# Mutating a minibinder against the pEK499-p136 HEPN domain-containing protein

The target is the pEK499-p136 HEPN domain-containing protein from Gammaproteobacteria.

Target sequence: MQCQGGTVEKPEENMVNAGILFMFTAWLQSQMSDLIIFSQNKNFIPDFIATPERVPSDFHKKRVEYWEKHFGPVKNEFKEEFSNLLTDAEKKDVEEIYHLRNMIAHAHVSTGRNYMLYRPFGGPQREQKLIADLNLQPVADQSDPMILKLEFWRKEVFTNASNLIERFDQICLKKVADHLGVPHGRIR

Starting binder sequence: MSLRELAAELFYYYILYRDAKRDKDSGFSPKDIKKFKKGFKKLLRLFKKELRKNGYDFDFFFFFF

Computed backbone of the complex, before any changes:
């Protein structure tokens, strides 16, 4: 039994909250992709603004190319494309969102449990990056596997993740959208 | 269904699909895997529709598979 918080929460609430965060990180990925497309194809912007009820064909063709990409490559391209516009804090925020998305997407989920277990894969260098990016405690014995217990039913855990997502959308993505002259109005 | 309920159902279908693809001993056939993917896509349409009711007029795609 891994209910270490001393409270018993319904396993359903953990899945709801994880699902909400998962869907919102996918939405952020889609926004980053659109902004990259607009930055590389600025001639699409006037038509996109003029026809908000439909997606212009040339823009849609570019979107389809991004639908095949994982979050990691997309966020790397986003940081590169807007490197002169993004602050170091904003670059760190997207790395934290990337880790949040990966933890949710790859965690072990047991029926009836109010937590998920995430084992970082890709070796010690990936674990060290995760520790650094999330300001975690270093592993005392490097031979011990890192396992993270994810308890999204906890108010502070969910609120911190939600605030990270909202800050990235409302500050970083809005700033990039404003810079390009495209409308922003994503997560509400 | 509410946005919260839809989010949970989408995540359950994602987990089913992920685990069925990762574990050859899961007992799920390729037809079962297709069924999970179709179920996820149907729920995604409902989720987008519910988002628009709540004032989010932005089309997005969801690409996990």
């Amino acid at each position: 039994m891994q209910c270490q918080g001393g409270t018993v929460e319904k396993p359903e609430e953990n899945m709801v909250n994880a699902g909400i965060l998962f869907m919102f990180t996918a939405w952020l990925q889609s926004q980053m992709s659109d902004l990259i497309i607009f930055s590389q194809n600025k001639n699409f912007i006037p038509d996109f603004i003029a026809t908000p009820e439909r997606v212009p064909s040339d823009f849609h063709k570019k979107r389809v190319e991004y639908w095949e990409k994982h979050f990691g490559p997309v966020k790397n391209e986003f940081k590169e494309e807007f490197s002169n516009l993004l602050t170091d804090a904003e670059k760190k925020d997207v790395e934290e969102i990337y880790h949040l998305r990966n933890m949710i997407a790859h965690a072990h989920v047991s029926t009836g449990r109010n937590y998920m277990l995430y084992r970082p894969f890709g070796g010690p260098q990936r674990e060290q990056k995760l520790i650094a990016d999330l300001n975690l405690q270093p592993v005392a014995d490097q031979s011990d596997p890192m396992i993270l217990k994810l308890e999204f039913w906890r108010k502070e855990v969910f609120t911190n993740a939600s605030n990270l997502i909202e800050r990235f959308d409302q500050i970083c993505l809005k700033k990039v959208a404003d810079h390009l002259g495209v409308p922003h109005g994503r997560i509400r | 269904m509410s946005l919260r309920e839809l989010a949970a159902e989408l995540f359950y279908y994602y987990i089913l699909y992920r685990d069925a693809k990762r574990d050859k001993d899961s007992g799920f056939s390729p037809k079962d895997i297709k069924k999970f993917k179709k179920g996820f896509k149907k729920l995604l349409r409902l989720f987008k529709k519910e988002l628009r009711k709540n004032g989010y007029d932005f089309d997005f795609f969801f690409f996990f598979f």

All structures here are computed, so every effect on binding is a prediction rather than a measurement.

## Design 1: F11S

Relative to the parent sequence, here the starting binder, F11S makes the predicted interaction much weaker. Phe11, in the binder's first helix, nestles among target Met15, Ala18, Gly19, Phe22, Ile104 and Met116. With serine, the binder cannot be placed reliably, probably because a small polar side chain leaves this hydrophobic patch unfilled. Phe11 stays.

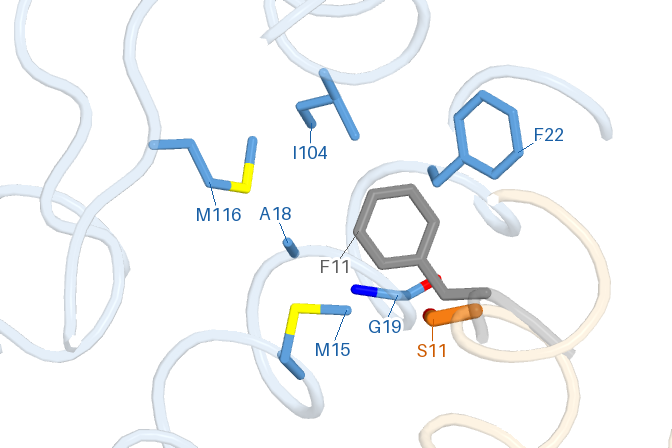
F11S laid onto the parent's pose, with the old side chain in gray, the new one in orange, and target Met15, Ala18, Gly19, Phe22, Ile104 and Met116 in blue. Here and below, any dashes link polar atoms that lie close in one sampled model; only those that persist from model to model count as bonds in the text.

## Design 2: R4V

The predicted outcome of R4V is a large loss of binding. Binder Arg4, early in the first helix, rests against target Val16, whereas the valine variant has no dependable bound arrangement. Valine may be too short to replace arginine's long aliphatic stem, and its branching is less favorable in helices. Arg4 is kept.

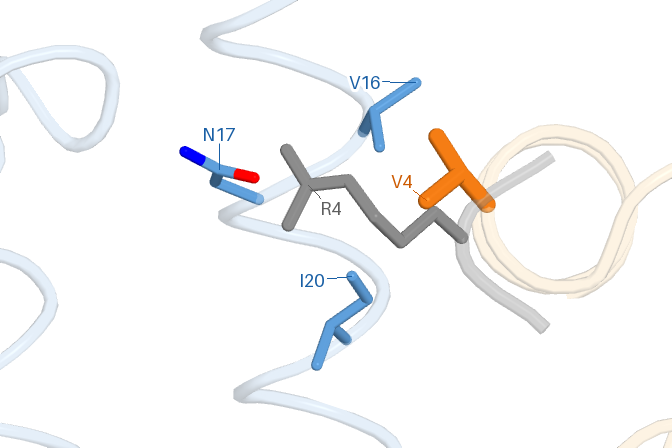
R4V beside target Val16, Asn17 and Ile20.

## Design 3: F62Y

The F62Y variant's engagement with the target is predicted to fade. Phe62, in the binder's C-terminal loop, touches target Phe22 and Ala26. Tyr62 meets target Trp67 instead, the binder shifts, and binder Phe61 loses its own contact with that tryptophan. The added hydroxyl may be unwelcome in the original nonpolar site. The parent sequence stands.

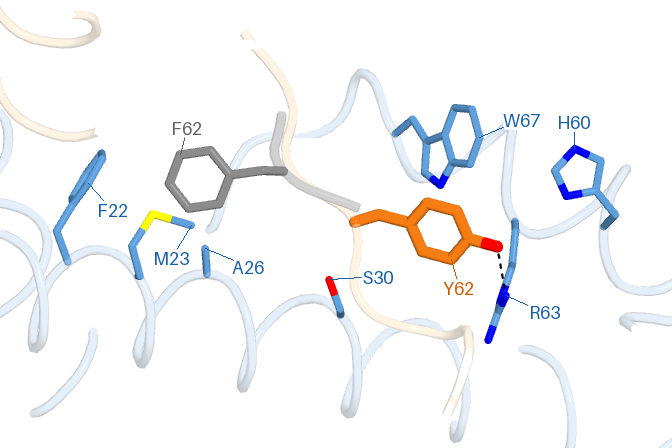
F62Y with target residues including Phe22, Met23, Ala26 and Trp67.

## Design 4: R18K

Compared with the parent sequence, R18K greatly weakens the modeled interaction. Arg18, in the binder's first helix, hydrogen-bonds to the backbone of target Ala105 and Ala107. Lysine preserves the charge but yields no convincing complex, suggesting that the reach and forked shape of arginine's guanidinium group matter. Arg18 remains.

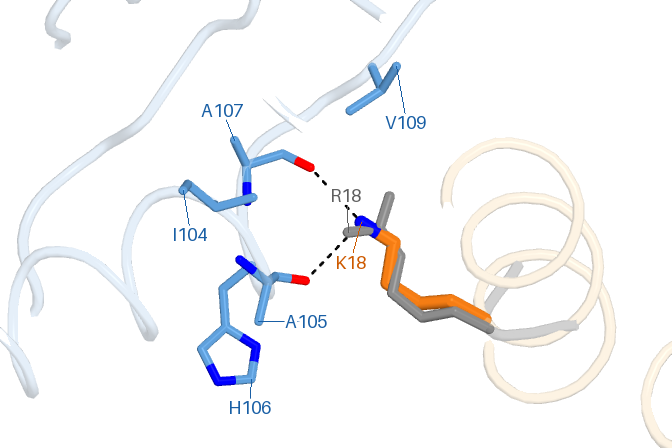
R18K near target Ile104, Ala105, His106, Ala107 and Val109.

## Design 5: A7G

The computed outcome of A7G is a loss of binding. Binder Ala7 lies against target Gly19 and Ile20, helix against helix. Glycine removes the contacting methyl group and tends to loosen helices, either of which could explain why the binder's placement becomes uncertain. The mutation is dropped.

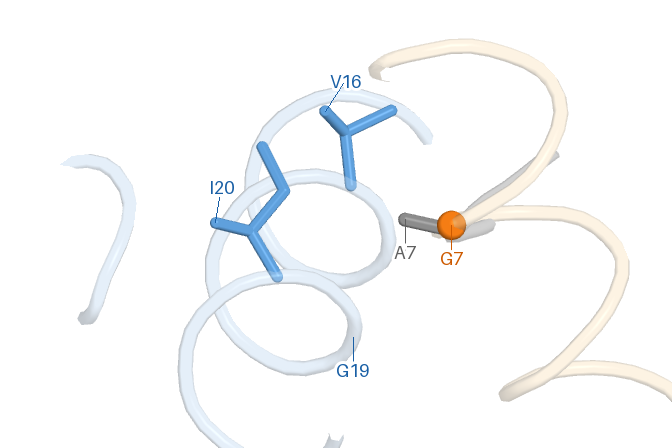
A7G opposite target Val16, Gly19 and Ile20.

## Design 6: F61H

The F61H variant's engagement is expected to intensify. At this binder loop position, both phenylalanine and histidine lean on target Trp67, so the contacts alone do not explain the gain. Histidine retains a flat ring while adding polar nitrogens, which may suit the surroundings better. F61H enters the parent sequence.

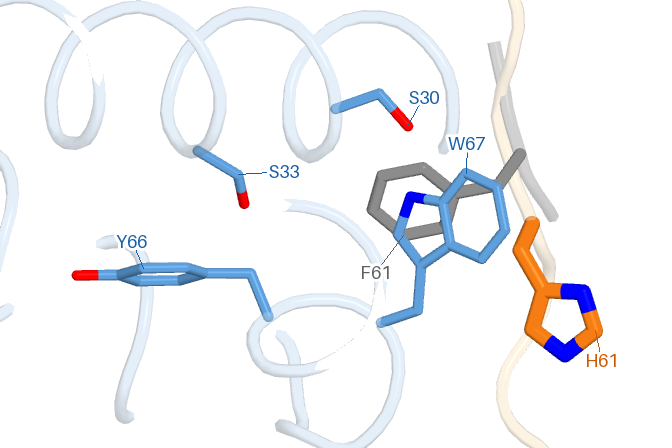
F61H with target Ser30, Ser33, Tyr66 and Trp67.

## Design 7: F11N

Relative to the new parent sequence, F11N makes the predicted interaction far weaker. Binder Phe11 covers the target patch around Phe22, Ile104 and Met116, and asparagine gives no trustworthy bound structure. Although larger than serine, it is also polar, reinforcing the inference that this site needs hydrophobic bulk. Phe11 is retained.

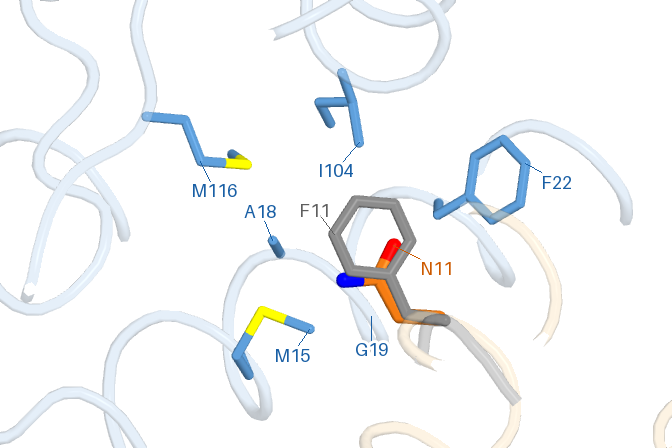
F11N laid onto the parent's pose, among target Met15, Ala18, Gly19, Phe22, Ile104 and Met116.

## Design 8: F62W

The outcome of F62W is a loss of predicted binding. Tryptophan touches target Phe22, Met23 and Ala26, just as phenylalanine does in the parent, and binder Phe63 gains a contact with target Gln29. These contacts offer no clear explanation, though the tyrosine and tryptophan results together suggest a site sized for phenylalanine. Phe62 stays.

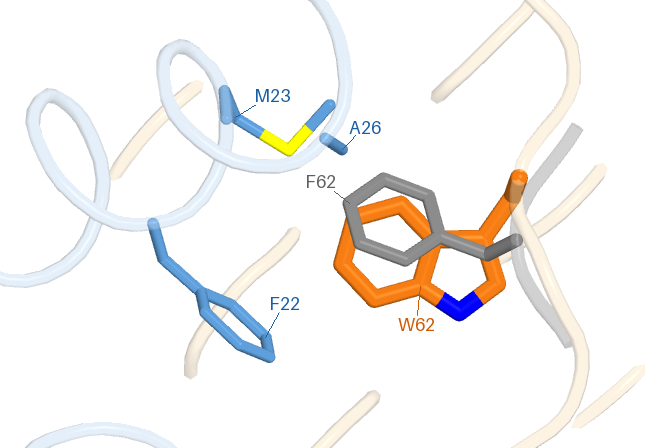
F62W against target Phe22, Met23 and Ala26.

## Design 9: A7V

The A7V variant's modeled engagement fades sharply. Valine keeps alanine's contacts with target Gly19 and Ile20, but binder Ala8 parts from target Val16, and binder Asp57 from target Arg188. The branched side chain may wedge the helices apart. With glycine apparently too small and valine too bulky, Ala7 is kept.

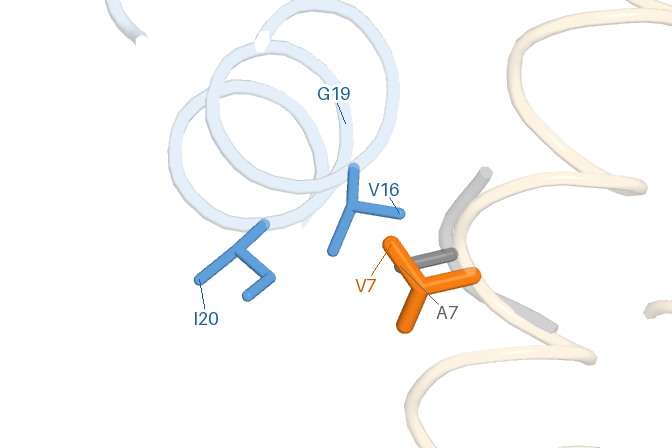
A7V facing target Val16, Gly19 and Ile20.

## Design 10: F63S

Against the parent sequence, F63S makes the predicted interaction much stronger. Phe63 in the binder's loop lies against target Trp67, Glu68 and His70, while serine only grazes target Trp67, Lys69 and Arg101. Elsewhere, binder Ala8 gains target Met15 and binder Phe40 gains target Met23, although binder Asp57 leaves target Arg188.

A small hydroxyl-bearing residue may suit this largely polar neighborhood and let the rest of the binder settle. A side chain can evidently make contacts without being the best occupant of its position. F63S is carried forward with F61H.

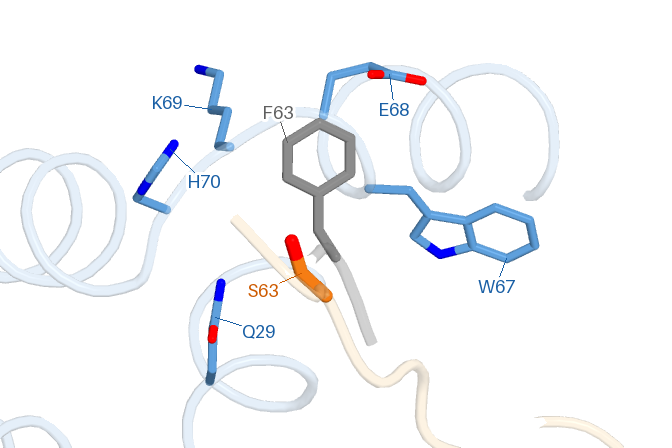
F63S near target Gln29, Trp67, Glu68, Lys69 and His70.

## Design 11: H61V

The expected outcome of H61V is a loss of binding. Valine still touches target Trp67, as binder His61 does, so no missing partner accounts for the decline. A branched aliphatic group may simply complement the site less well than a flat, polar ring. His61 remains.

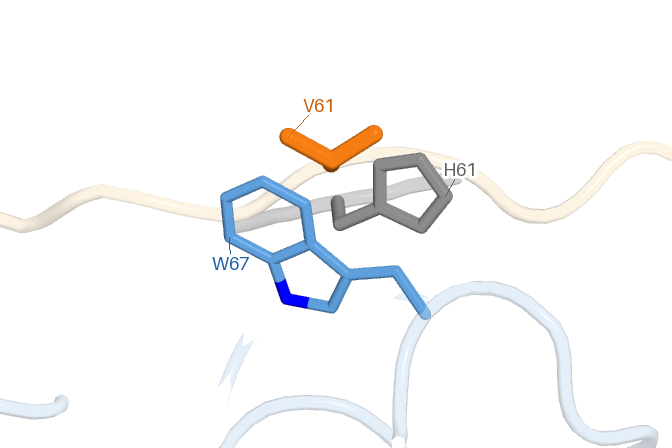
H61V beside target Trp67.

## Design 12: H61S

The H61S variant's engagement is predicted to weaken. Serine maintains the contact with target Trp67, which binder Asp59 now also reaches, but binder Ala8 loses target Met15. Since phenylalanine, valine and serine all trail histidine, the position seems to favor a ring and polarity together. The parent sequence is unchanged.

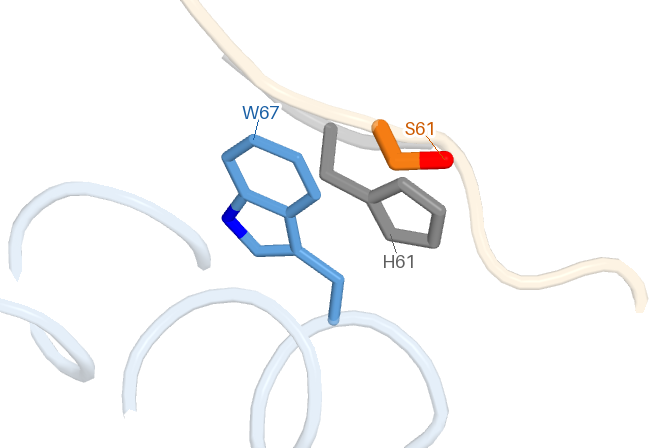
H61S next to target Trp67.

## Design 13: Y14V

Relative to the parent sequence, Y14V makes the computed interaction far weaker. Tyr14, in the binder's first helix, presses on target Phe22 and Ala105 and hydrogen-bonds to the latter's backbone. Valine has neither the reach nor the hydroxyl, which probably explains why no reliable complex emerges. Tyr14 is kept.

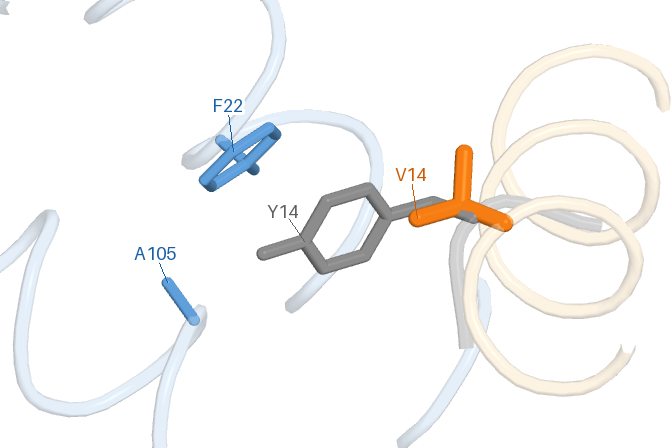
Y14V with target Phe22 and Ala105.

## Design 14: F60M

The modeled outcome of F60M is a large loss of binding. Phe60 in the binder's loop sits on target Ala26 and Trp27, whereas methionine touches target Met23 and Trp27. Binder Ala8 also loses target Met15, and binder Phe40 loses target Met23. A flexible hydrophobic chain may position the loop less firmly than a rigid ring. Phe60 stays.

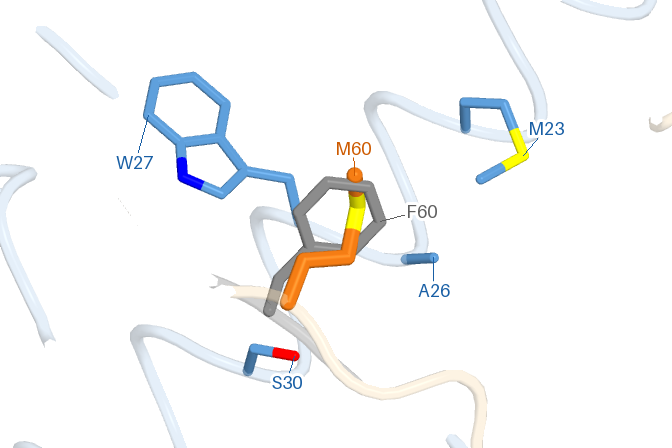
F60M among target Met23, Ala26, Trp27 and Ser30.

## Design 15: L10V

The L10V variant's predicted engagement falls steeply. Both residues reach target Met23 from the binder's first helix, but with valine, binder Ala7 loses target Ile20 and binder Phe40 loses target Met23. A shorter side chain that branches nearer the backbone may disturb the surrounding fit. Leu10 is retained.

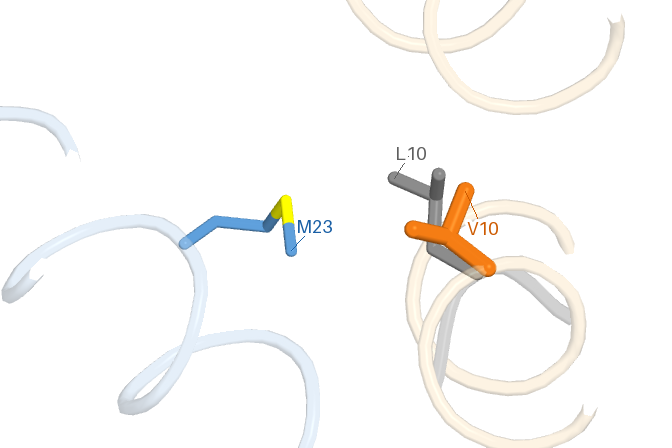
L10V against target Met23.

## Design 16: F60N

Compared with the parent sequence, F60N makes the expected interaction much weaker. The binder ring that meets target Ala26 and Trp27 becomes a small polar amide, and the model finds no credible placement. Together with the methionine result, this points to a need for a broad aromatic surface. The mutation is discarded.

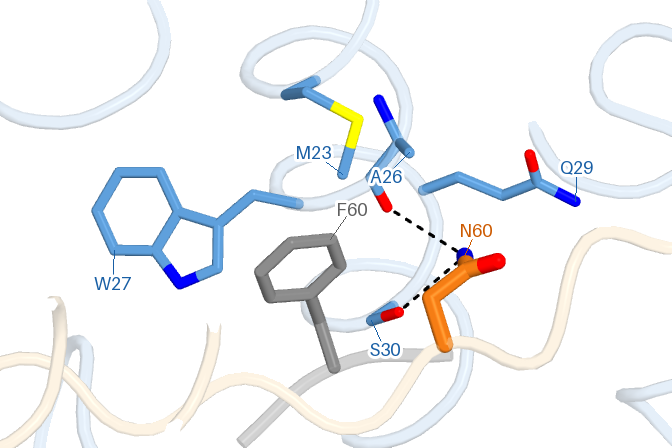
F60N with target Met23, Ala26, Trp27, Gln29 and Ser30.

## Design 17: D59E

The predicted outcome of D59E is a gain in binding. Asp59 in the binder's loop forms a salt bridge with target Arg63, while the longer glutamate lies against target Ser30 and Trp67. Binder His61 gains a backbone-to-backbone hydrogen bond with target Ala26 and a contact with target Gln29. Binder Phe40 moves from target Met23 to Phe22, and binder Phe65 leaves target His70.

The extra methylene may let the loop seat itself more snugly, outweighing the lost salt bridge. D59E joins the parent sequence.

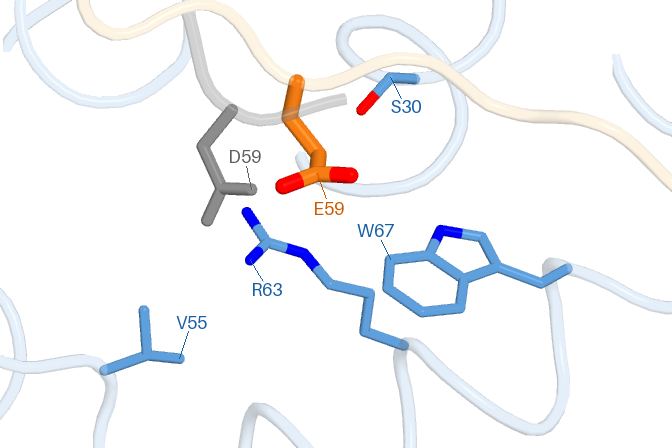
D59E near target Ser30, Val55, Arg63 and Trp67.

## Design 18: A8G

The A8G variant's engagement is expected to fade. Ala8, in the binder's first helix, fits against target Met15 and Val16, which glycine scarcely reaches. Binder Phe40, Phe58 and Phe60 lose target Phe22, Arg188 and Met23, respectively.

New hydrogen bonds link binder Arg4 to target Asn17 and binder His61 to target Ser30, and binder Asp57 touches target Arg188. These apparently do not offset the missing methyl group and a possibly looser helix. Ala8 stays.

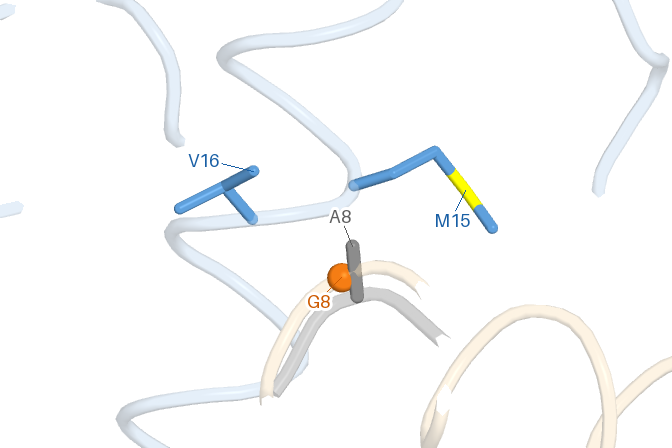
A8G beside target Met15 and Val16.

## The final design

The best design combines F61H, F63S and D59E. It is predicted to bind far better than the starting binder, and its interface is modeled with confidence.

Final sequence: MSLRELAAELFYYYILYRDAKRDKDSGFSPKDIKKFKKGFKKLLRLFKKELRKNGYDFEFHFSFF

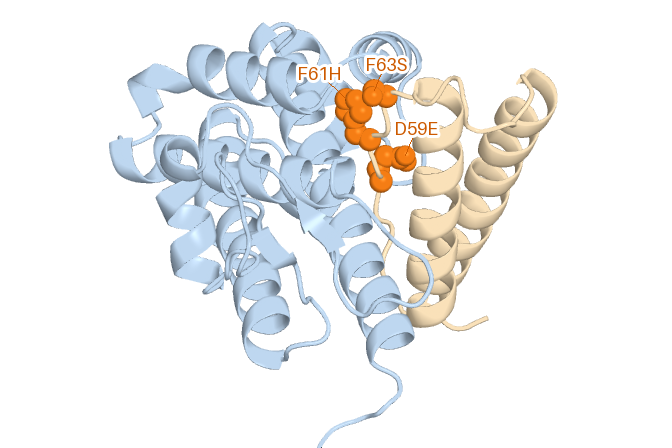
The whole final complex, with the target in pale blue, the binder in pale orange and the side chains changed by F61H, F63S and D59E as orange spheres.

## What this target wants from a binder

The predictions favor a first helix with closely matched side chains. Binder Phe11 fills the hydrophobic patch around target Phe22, Ile104 and Met116, and binder Leu10 covers target Met23. Binder Tyr14 and Arg18 supply hydrogen bonds to the target backbone around Ala105, while binder Arg4 lays a long side chain against target Val16. Alanine suits the close approaches at binder positions 7 and 8.

In the binder's loop, the predictions favor phenylalanine at 60 and 62, facing the target helix from Phe22 to Trp27, interleaved with polar residues: glutamate at 59, histidine at 61 and serine at 63. In the final model, binder His61 hydrogen-bonds to target Ser33 and the backbone of target Tyr66, Trp67 and Lys69, and binder Ser63 hydrogen-bonds to target His70.

The models disfavor valine at binder positions 4, 7, 10 and 14, glycine at 7 and 8, and lysine at 18. They also argue against removing the ring at 11, 60 or 61, enlarging it at 62, or keeping a bulky phenylalanine at 63.